# Substitutions in a minibinder against an Agromyces oxidoreductase

The target is a deazaflavin-dependent oxidoreductase of the nitroreductase family, from Agromyces: MAMKKPGPVLRWFARAPYVAYRARLGWLFGSRFLMITTTGRKTGTARRTMLEVAALDGRGAASAVPTLWVIASRGRNTDWYRNAVAGGPVQVDWKSYHASVRAYPLDARERVDLLADYRRHHPKAAALLSRGVLGEELTDDPEAVRRLATELRALRLEPVSREA

The starting binder is a 77-residue minibinder: MELEELLAFLRSLDSESARRFVRLLEELFGGEEDVDVKIVPAESDDEDEPGYLVMVQDGDDTVAFYIDPDGDVYFFQ

Modelled complex:
Amino acid sequence: MAMKKPGPVLRWFARAPYVAYRARLGWLFGSRFLMITTTGRKTGTARRTMLEVAALDGRGAASAVPTLWVIASRGRNTDWYRNAVAGGPVQVDWKSYHASVRAYPLDARERVDLLADYRRHHPKAAALLSRGVLGEELTDDPEAVRRLATELRALRLEPVSREA
Amino acid sequence: MELEELLAFLRSLDSESARRFVRLLEELFGGEEDVDVKIVPAESDDEDEPGYLVMVQDGDDTVAFYIDPDGDVYFFQ
Repeated sequence: MAMKKPGPVLRWFARAPYVAYRARLGWLFGSRFLMITTTGRKTGTARRTMLEVAALDGRGAASAVPTLWVIASRGRNTDWYRNAVAGGPVQVDWKSYHASVRAYPLDARERVDLLADYRRHHPKAAALLSRGVLGEELTDDPEAVRRLATELRALRLEPVSREA
Repeated sequence: MELEELLAFLRSLDSESARRFVRLLEELFGGEEDVDVKIVPAESDDEDEPGYLVMVQDGDDTVAFYIDPDGDVYFFQ
């Protein structure tokens, strides 16, 4: 069964999020989620995906959208990641805000740093991520963090600024 | 929605990954109060049907996972 008919509450959430962001009601999803819009590599059409915010940094922002980090846990095989790094336009809806962003793939050291920070701030989320990717909980062991960083990819999303 | 509704839905899937995930959610969130669950579509440009991003929140700690159209569960996007 691809999807059985869900209950009324589940159906509402499953069909509403794009509309909610369009109406600037995205704050209902809080700061921990965003909607990324990428350009499909094959179709050229807009593709929208809800993602967890792994980290954010609002310091010095020229935009109401902060710098945001997202994790592609299936690595380079993740569709939104591949679309974002292909060089087409990328946009983000976060809370009640919308911005064009530049997507910067994290290198290996940056992924290790992100995952260590992610574990400190979101230990249950990090445990589930590691169990899904490695089959084991993520600990403070630097080797475990490096193993996880090897298997996944991540992006830094920076709002496009119009100031020099 | 309630955590128990999510667990019941996952148990209804004929999927080993869903069964493993039920056990993990019970381990991580079992006995917690005020657990919030949200489910949103997680569209892919290569598929005709969307999967779903599921978000389970306990205070400041949030886990997310993906249910694909075939009912298989992945811990992340």

The site includes the target's N-terminal region, from M1 to Y18, the strand residues F33 and R47 to E52, a loop carrying S73 and R74, and a helical stretch from K124 to V133. It mixes hydrophobic side chains with many arginines and lysines.

All structures here are modeled, so every binding effect is a prediction rather than a measurement. Each candidate is made from, and compared with, the best design so far, called the parent sequence. The first parent is the starting binder, which has no reliable placement on the target.

## D70E

What does D70E do to the interaction with the target?

Result: Nothing notable; predicted binding stays about the same. This binder loop residue keeps its negative charge and grows by one methylene group. The binder still cannot be placed with confidence, and the substitution is not kept.

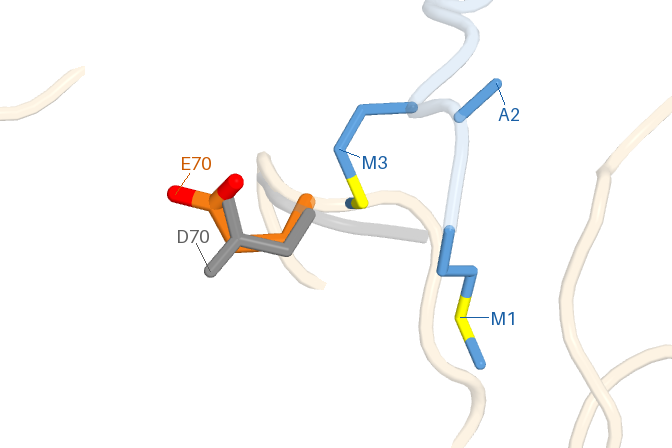
D70E near target M1, A2 and M3, with the old side chain in gray, the new one in orange and target residues in blue. The close-ups each come from a single predicted structure, whose polar contacts are dashed; a bond that most other predictions lack is treated as absent in the text.

## Q57R

Would Q57R be a step backward for this binder?

Result: No, the prediction is more like standing still. A neutral amide in the binder's second strand becomes a longer, positive side chain. Neither version has a dependable pose from which to read contacts, and the parent sequence stays.

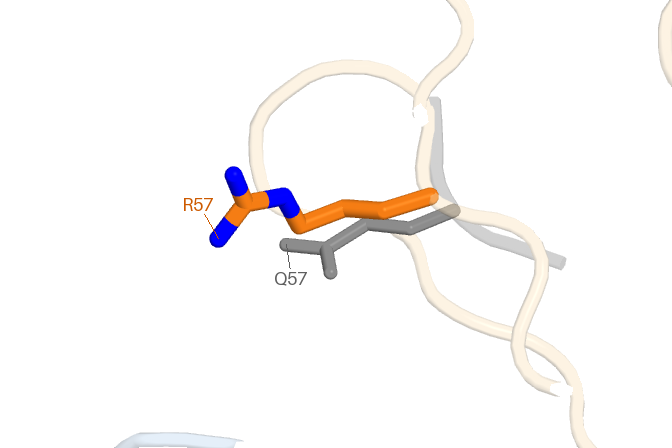
Q57R, with no target residue close enough to be drawn.

## D45T/T62V/V63K

Can the D45T/T62V/V63K variant out-bind the parent sequence?

Result: No, it is predicted to fall short. D45T removes a charge from a binder loop, while in the third strand T62V removes a hydroxyl and V63K replaces a hydrophobic side chain with a charged one. A more positive binder may suit this basic site poorly, but no trustworthy contacts support that inference. All three are dropped.

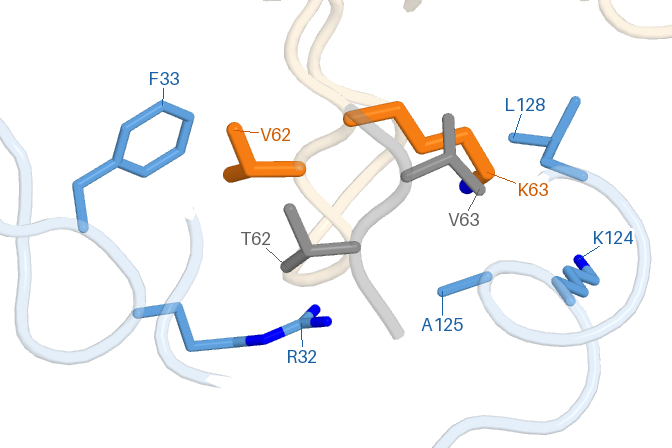
V63K and T62V, with target R32, F33, K124, A125 and L128.

## L13A/P41V

How does L13A/P41V look for binding?

Result: Poor; modeled binding deteriorates. L13A shrinks a hydrophobic side chain in a binder loop, and P41V removes proline's backbone constraint from the first strand. The placement remains uncertain, so contacts cannot explain the decline. Neither is kept.

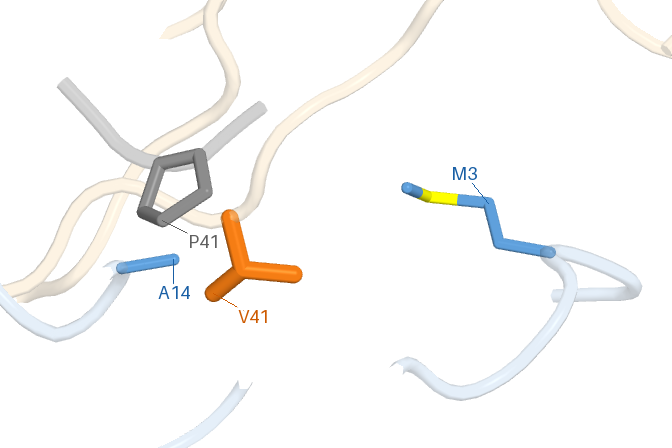
P41V near target M3 and A14, with the old binder laid onto the new pose.

## S12D/E27F/P41S

What does S12D/E27F/P41S do to the interaction?

Result: It loosens the predicted interaction. The binder's first helix gains an acid, its second helix trades an acid for an aromatic ring, and its first strand again loses the proline. With no settled pose, we cannot tell which change does the harm. The starting binder remains the parent sequence.

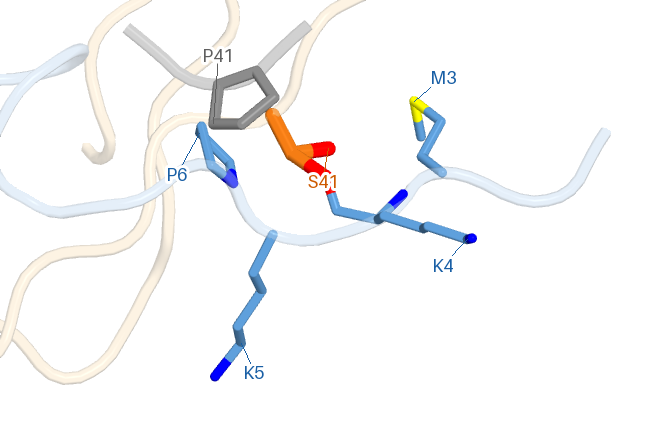
P41S near target M3, K4, K5 and P6, with the old binder laid onto the new pose.

## L24I/F76N

Would L24I/F76N set this binder back?

Result: No, it is a predicted step forward, and the binder now has a credible pose. In its second helix, I24 rests against target L128 and R131. In its C-terminal loop, N76 makes a backbone hydrogen bond to target S73.

Isoleucine is a reasonable partner for a leucine and the hydrocarbon stem of an arginine. Replacing bulky phenylalanine with asparagine may let the binder's tail approach the target loop. Neither substitution is tested alone, and both pass into the new parent sequence.

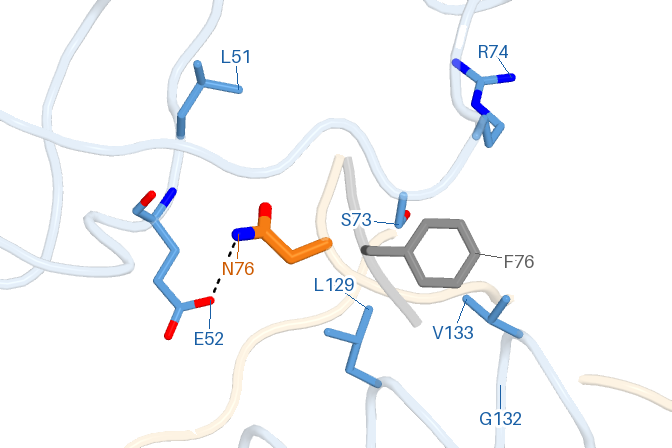
F76N among target L51, E52, S73, R74, L129, G132 and V133.

## I39A/E43W/D60E

Can I39A/E43W/D60E out-bind this new parent?

Result: No, it ties in the prediction. In the binder's first strand, I39 touches target L10, whereas A39 meets target M3. Loop residue E43 only grazes target R48 and T49, while W43 lies against target A14. Binder loop position 60 stays at the fringe, near target H122.

The pose shifts, adding contacts with target M3 and A14 but giving up others with target A16, P17 and F33. These gains and losses may cancel. The candidate is set aside.

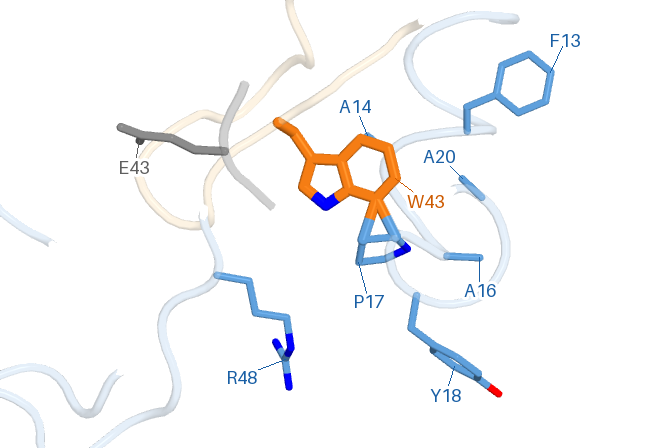
E43W with target F13, A14, A16, P17, Y18, A20 and R48.

## P69L/Y74F/Q77F

How does P69L/Y74F/Q77F look for binding?

Result: Unremarkable, with computed binding essentially unchanged. Binder loop residue P69 has no steady partner, and L69 just brushes target P6. In the fourth strand, Y74F reduces packing against target R74 to a glancing touch. At the binder's end, Q77F exchanges a backbone hydrogen bond to target W80 for packing against target M50.

As the pose moves, binder D45 gains a salt bridge to target R74, while contacts with target A16 and P17 disappear. The added hydrophobicity brings no apparent net benefit, and the parent sequence stays.

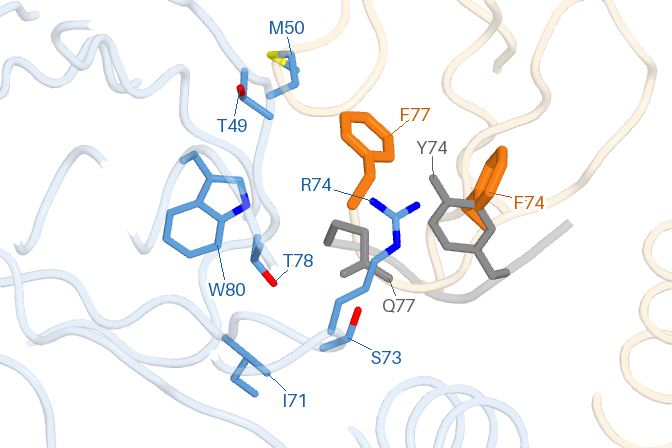
Q77F and Y74F, with target residues including M50, S73, R74 and W80.

## L28I/E43A

What does L28I/E43A do to the interaction with the target?

Result: Nothing notable; the modeled interaction holds. In the binder's second helix, L28 makes a backbone hydrogen bond to target K124, whereas I28 nestles against target K124, A127 and L128. Binder A43 replaces the glutamate's marginal contacts with a backbone hydrogen bond to target Y18, and binder D61 picks up target H122. A longer list of contacts need not mean a better design, and the pair is not kept.

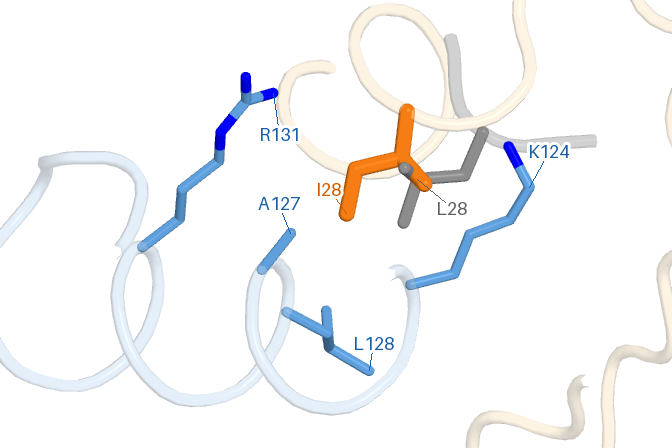
L28I with target K124, A127, L128 and R131.

## F75L

Would F75L be a step backward?

Result: No, predicted binding takes a step forward. In the binder's C-terminal loop, F75 lies against target L128, L129, R131 and G132. L75 gives up target R131, keeps the others and adds target S73 and V133, with a backbone hydrogen bond to that serine.

The gain belongs to this substitution alone. Leucine probably fits the hydrophobic patch better than a broad, flat ring, allowing the backbone to come closer. L75 joins the parent sequence.

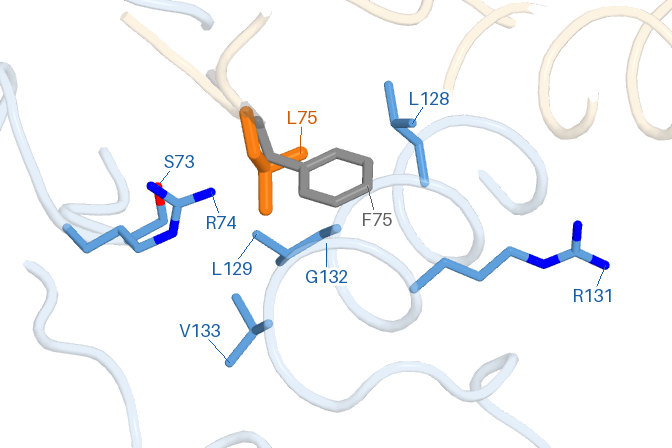
F75L with target S73, R74, L128, L129, R131, G132 and V133.

## Y74F

Can Y74F on its own out-bind the parent sequence?

Result: No, the two are predicted to tie. Binder Y74 now only skims target R74, and without its hydroxyl the ring has no lasting contact. Elsewhere, binder D61 gains a hydrogen bond to the backbone of target A125. The hydroxyl seems to contribute little, but removing it offers no advantage, so tyrosine stays.

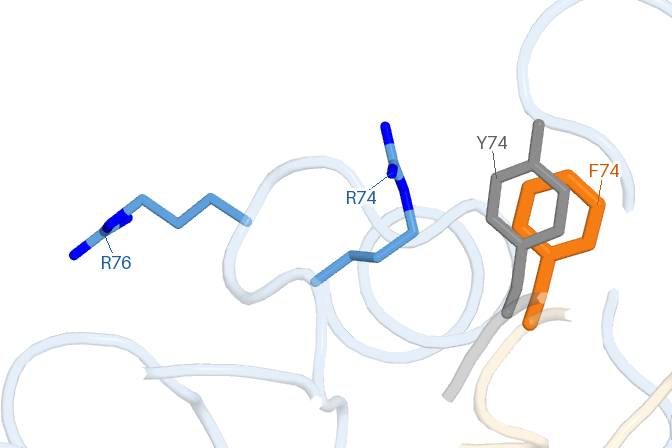
Y74F with target R74 and R76.

## E27D

How does E27D look for binding?

Result: Unremarkable; expected binding is about the same. E27, in the binder's second helix, forms a salt bridge with target R131, and the shorter D27 does too. Arginine's long, flexible side chain can presumably accommodate either reach. The parent sequence keeps glutamate.

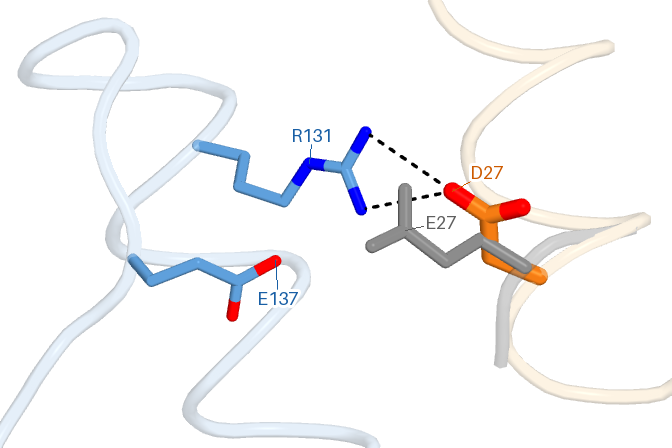
E27D with target R131 and E137.

## E27W

What does E27W do to the interaction?

Result: It greatly loosens the predicted interaction. Tryptophan cannot form the salt bridge to target R131, and the binder no longer has a reliable pose. Since aspartate is tolerated, the negative charge probably matters, although the ring's bulk may also hurt. The earlier decline with E27F fits this reading, but other substitutions accompany that one. E27 stays.

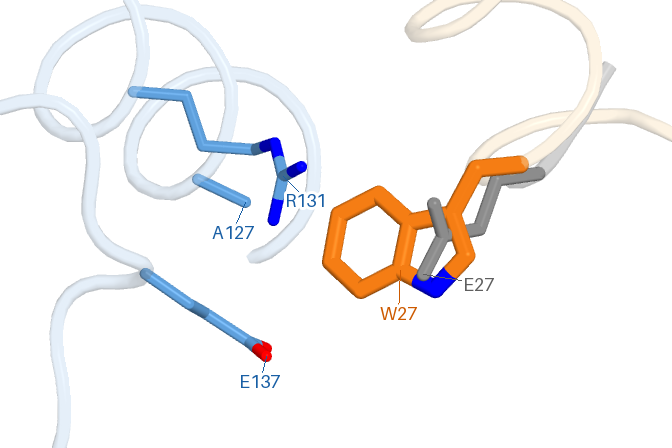
E27W with target A127, R131 and E137.

## L28Q

Would L28Q be a step backward for this binder?

Result: Yes, modeled binding worsens sharply. Binder L28 both packs against target K124 and makes a backbone hydrogen bond to it; with glutamine, the whole placement becomes uncertain.

Glutamine has the same backbone atoms, and isoleucine is tolerated in an earlier candidate, so hydrophobic character is the likely requirement. It could support the interface, the binder's own fold, or both. L28 stays.

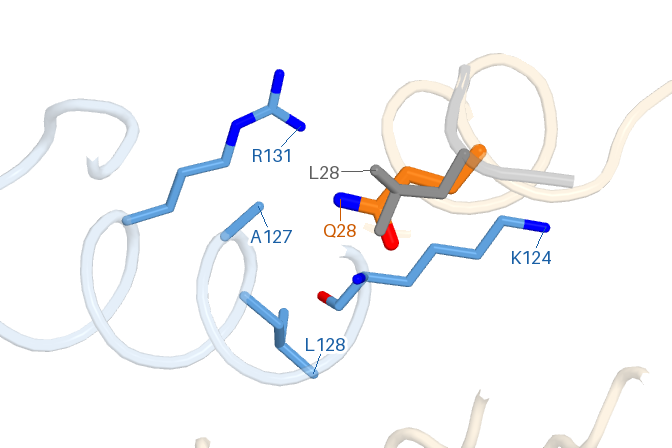
L28Q with target K124, A127, L128 and R131.

## E43Y/D58Y/P69L

Can the E43Y/D58Y/P69L variant out-bind the parent sequence?

Result: Yes, and by a large predicted margin. Where binder E43 hardly reaches target R48 and T49, Y43 lies against target A14, R15 and Y18 and hydrogen-bonds to the backbone of target R11. In the second strand, D58Y trades a salt bridge with target K124 for packing against that lysine. Binder P69 only brushes target K4 and K5, while L69 engages target M3, K4, K5, P6 and L10.

The pose shifts. Binder F9 and Y52 gain target M3, and binder P50 gains target P6. Binder P41 and D61 lose their packing with target R15 and K124, respectively, and binder D45 loses its salt bridge to target R47.

Broader coverage of the target's N-terminal region plausibly explains the gain, with tyrosine offering both a ring and a hydroxyl. Yet no substitution can take sole credit, and P69L also appears in an earlier tie. All three enter the parent sequence.

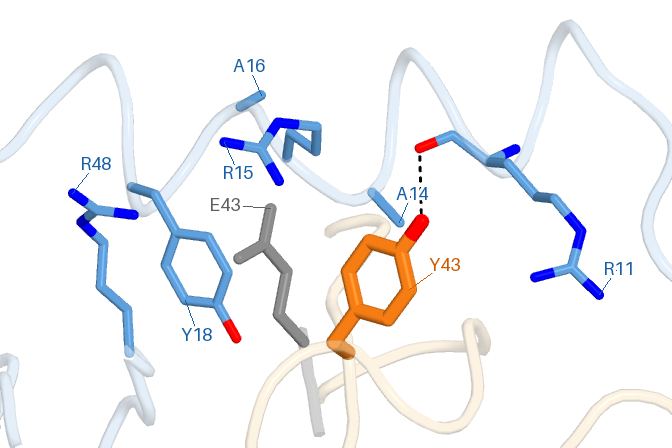
E43Y with target R11, A14, R15, A16, Y18 and R48.

## I24W/D61E

How does I24W/D61E look for binding?

Result: Poor; predicted binding declines. Binder W24 retains isoleucine's contacts with target L128 and R131 and adds target G132. In the third strand, binder D61 has a salt bridge to target R32 and a hydrogen bond to target H122. The longer E61 loses both, lying along target H122, P123 and K124 and hydrogen-bonding to that lysine's backbone.

Binder L28 gains target L128, but binder Y52, M55 and T62 lose their respective links to target M3, F29 and R32. Losing the hold on that arginine may be the cost, though tryptophan's bulk could contribute. Both substitutions are dropped.

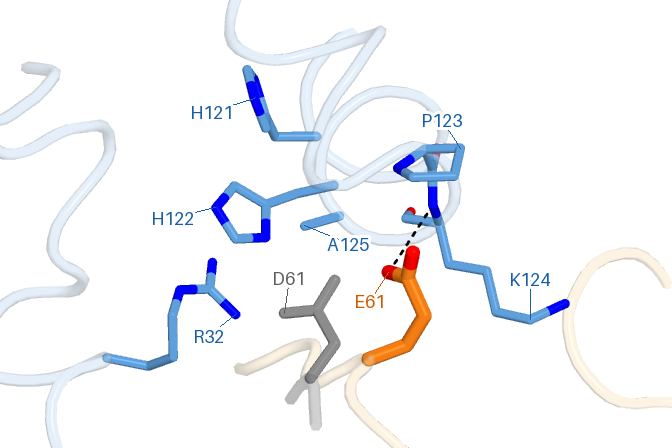
D61E with target R32, H121, H122, P123, K124 and A125.

## E27D in the current parent sequence

What does E27D do to the interaction now that the parent has changed?

Result: Again nothing notable; the computed interaction holds. The salt bridge to target R131 survives, while binder D45 gains contact with target W80 and binder M55 loses target F29. Either acid appears to serve in both backgrounds, and E27 is retained.

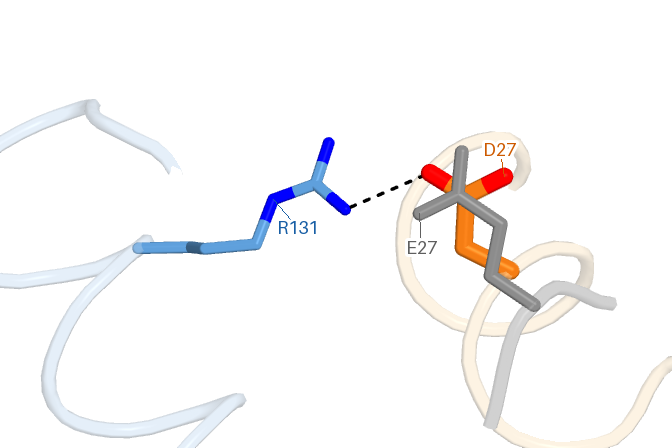
E27D with target R131.

## P50E/T62A

Would P50E/T62A set the binder back?

Result: Yes, binding is predicted to worsen. Binder loop residue P50 sits against target P6 and R11, whereas E50 forms salt bridges with target R11 and R15. In the third strand, A62 preserves threonine's backbone hydrogen bond to target R32 and its packing against target F33.

The pose moves, however, and binder P41 loses target F13 while binder L69 loses target P6 and L10. The new salt bridges may not repay that lost packing. Proline might help hold the loop in shape, but its effect is not separated from that of T62A. Neither is kept.

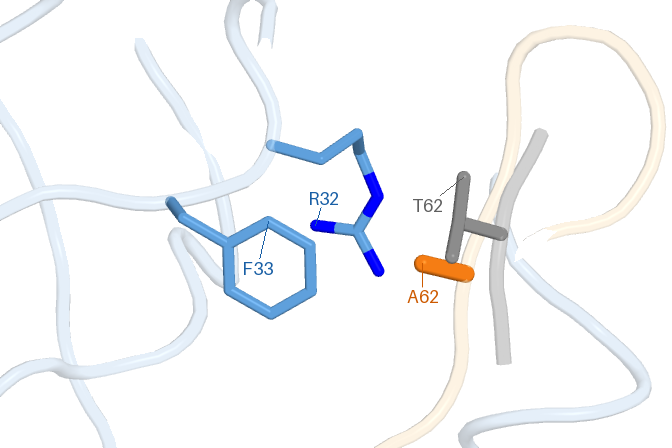
T62A with target R32 and F33.

## The final design and what the target wants

The best design carries L24I/E43Y/D58Y/P69L/F75L/F76N. It has a confidently modeled interface and is predicted to bind far better than the starting binder.

Its sequence is: MELEELLAFLRSLDSESARRFVRILEELFGGEEDVDVKIVPAYSDDEDEPGYLVMVQYGDDTVAFYIDLDGDVYLNQ

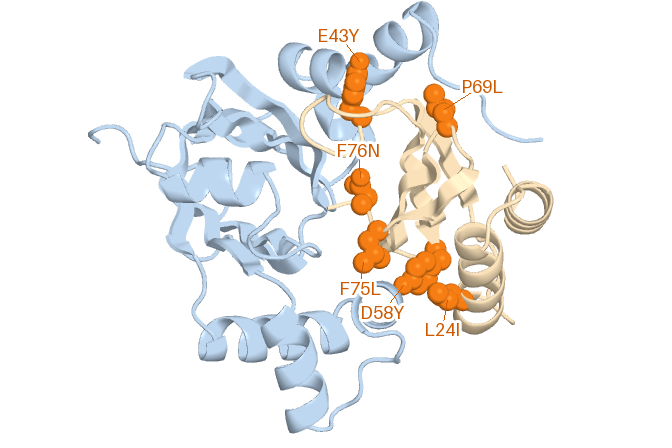
The whole final complex, with the target in pale blue, the binder in pale orange and side chains that differ from the start as orange spheres.

Along the target helix from K124 to V133, the predictions favor aliphatic side chains at binder positions 24, 28 and 75, together with an acid of either length at 27 to meet target R131. Single substitutions give the clearest evidence for positions 27, 28 and 75. In the binder's tail, N76 ends up hydrogen-bonded to the backbone of target M50, and Q77 to target E52.

At the target's N-terminal region, the predictions favor broad packing from binder Y43 and L69, supported by F9, P41, P50 and Y52. Elsewhere, binder Y58 lies against target K124, binder D61 pairs with target R32 and H122, and binder M55, T62 and A64 gather around target F33. These preferences are less certain, since they rest on grouped substitutions or on modeled contacts alone.

The predictions argue most strongly against tryptophan at binder position 27 and glutamine at 28. More tentatively, they discourage enlarging positions 24 and 61 together, or replacing the prolines at 41 and 50. Although the site is rich in positive charge, the favored design keeps a few well-placed acids within close hydrophobic packing, and extra salt bridges do not appear to make up for losing that packing.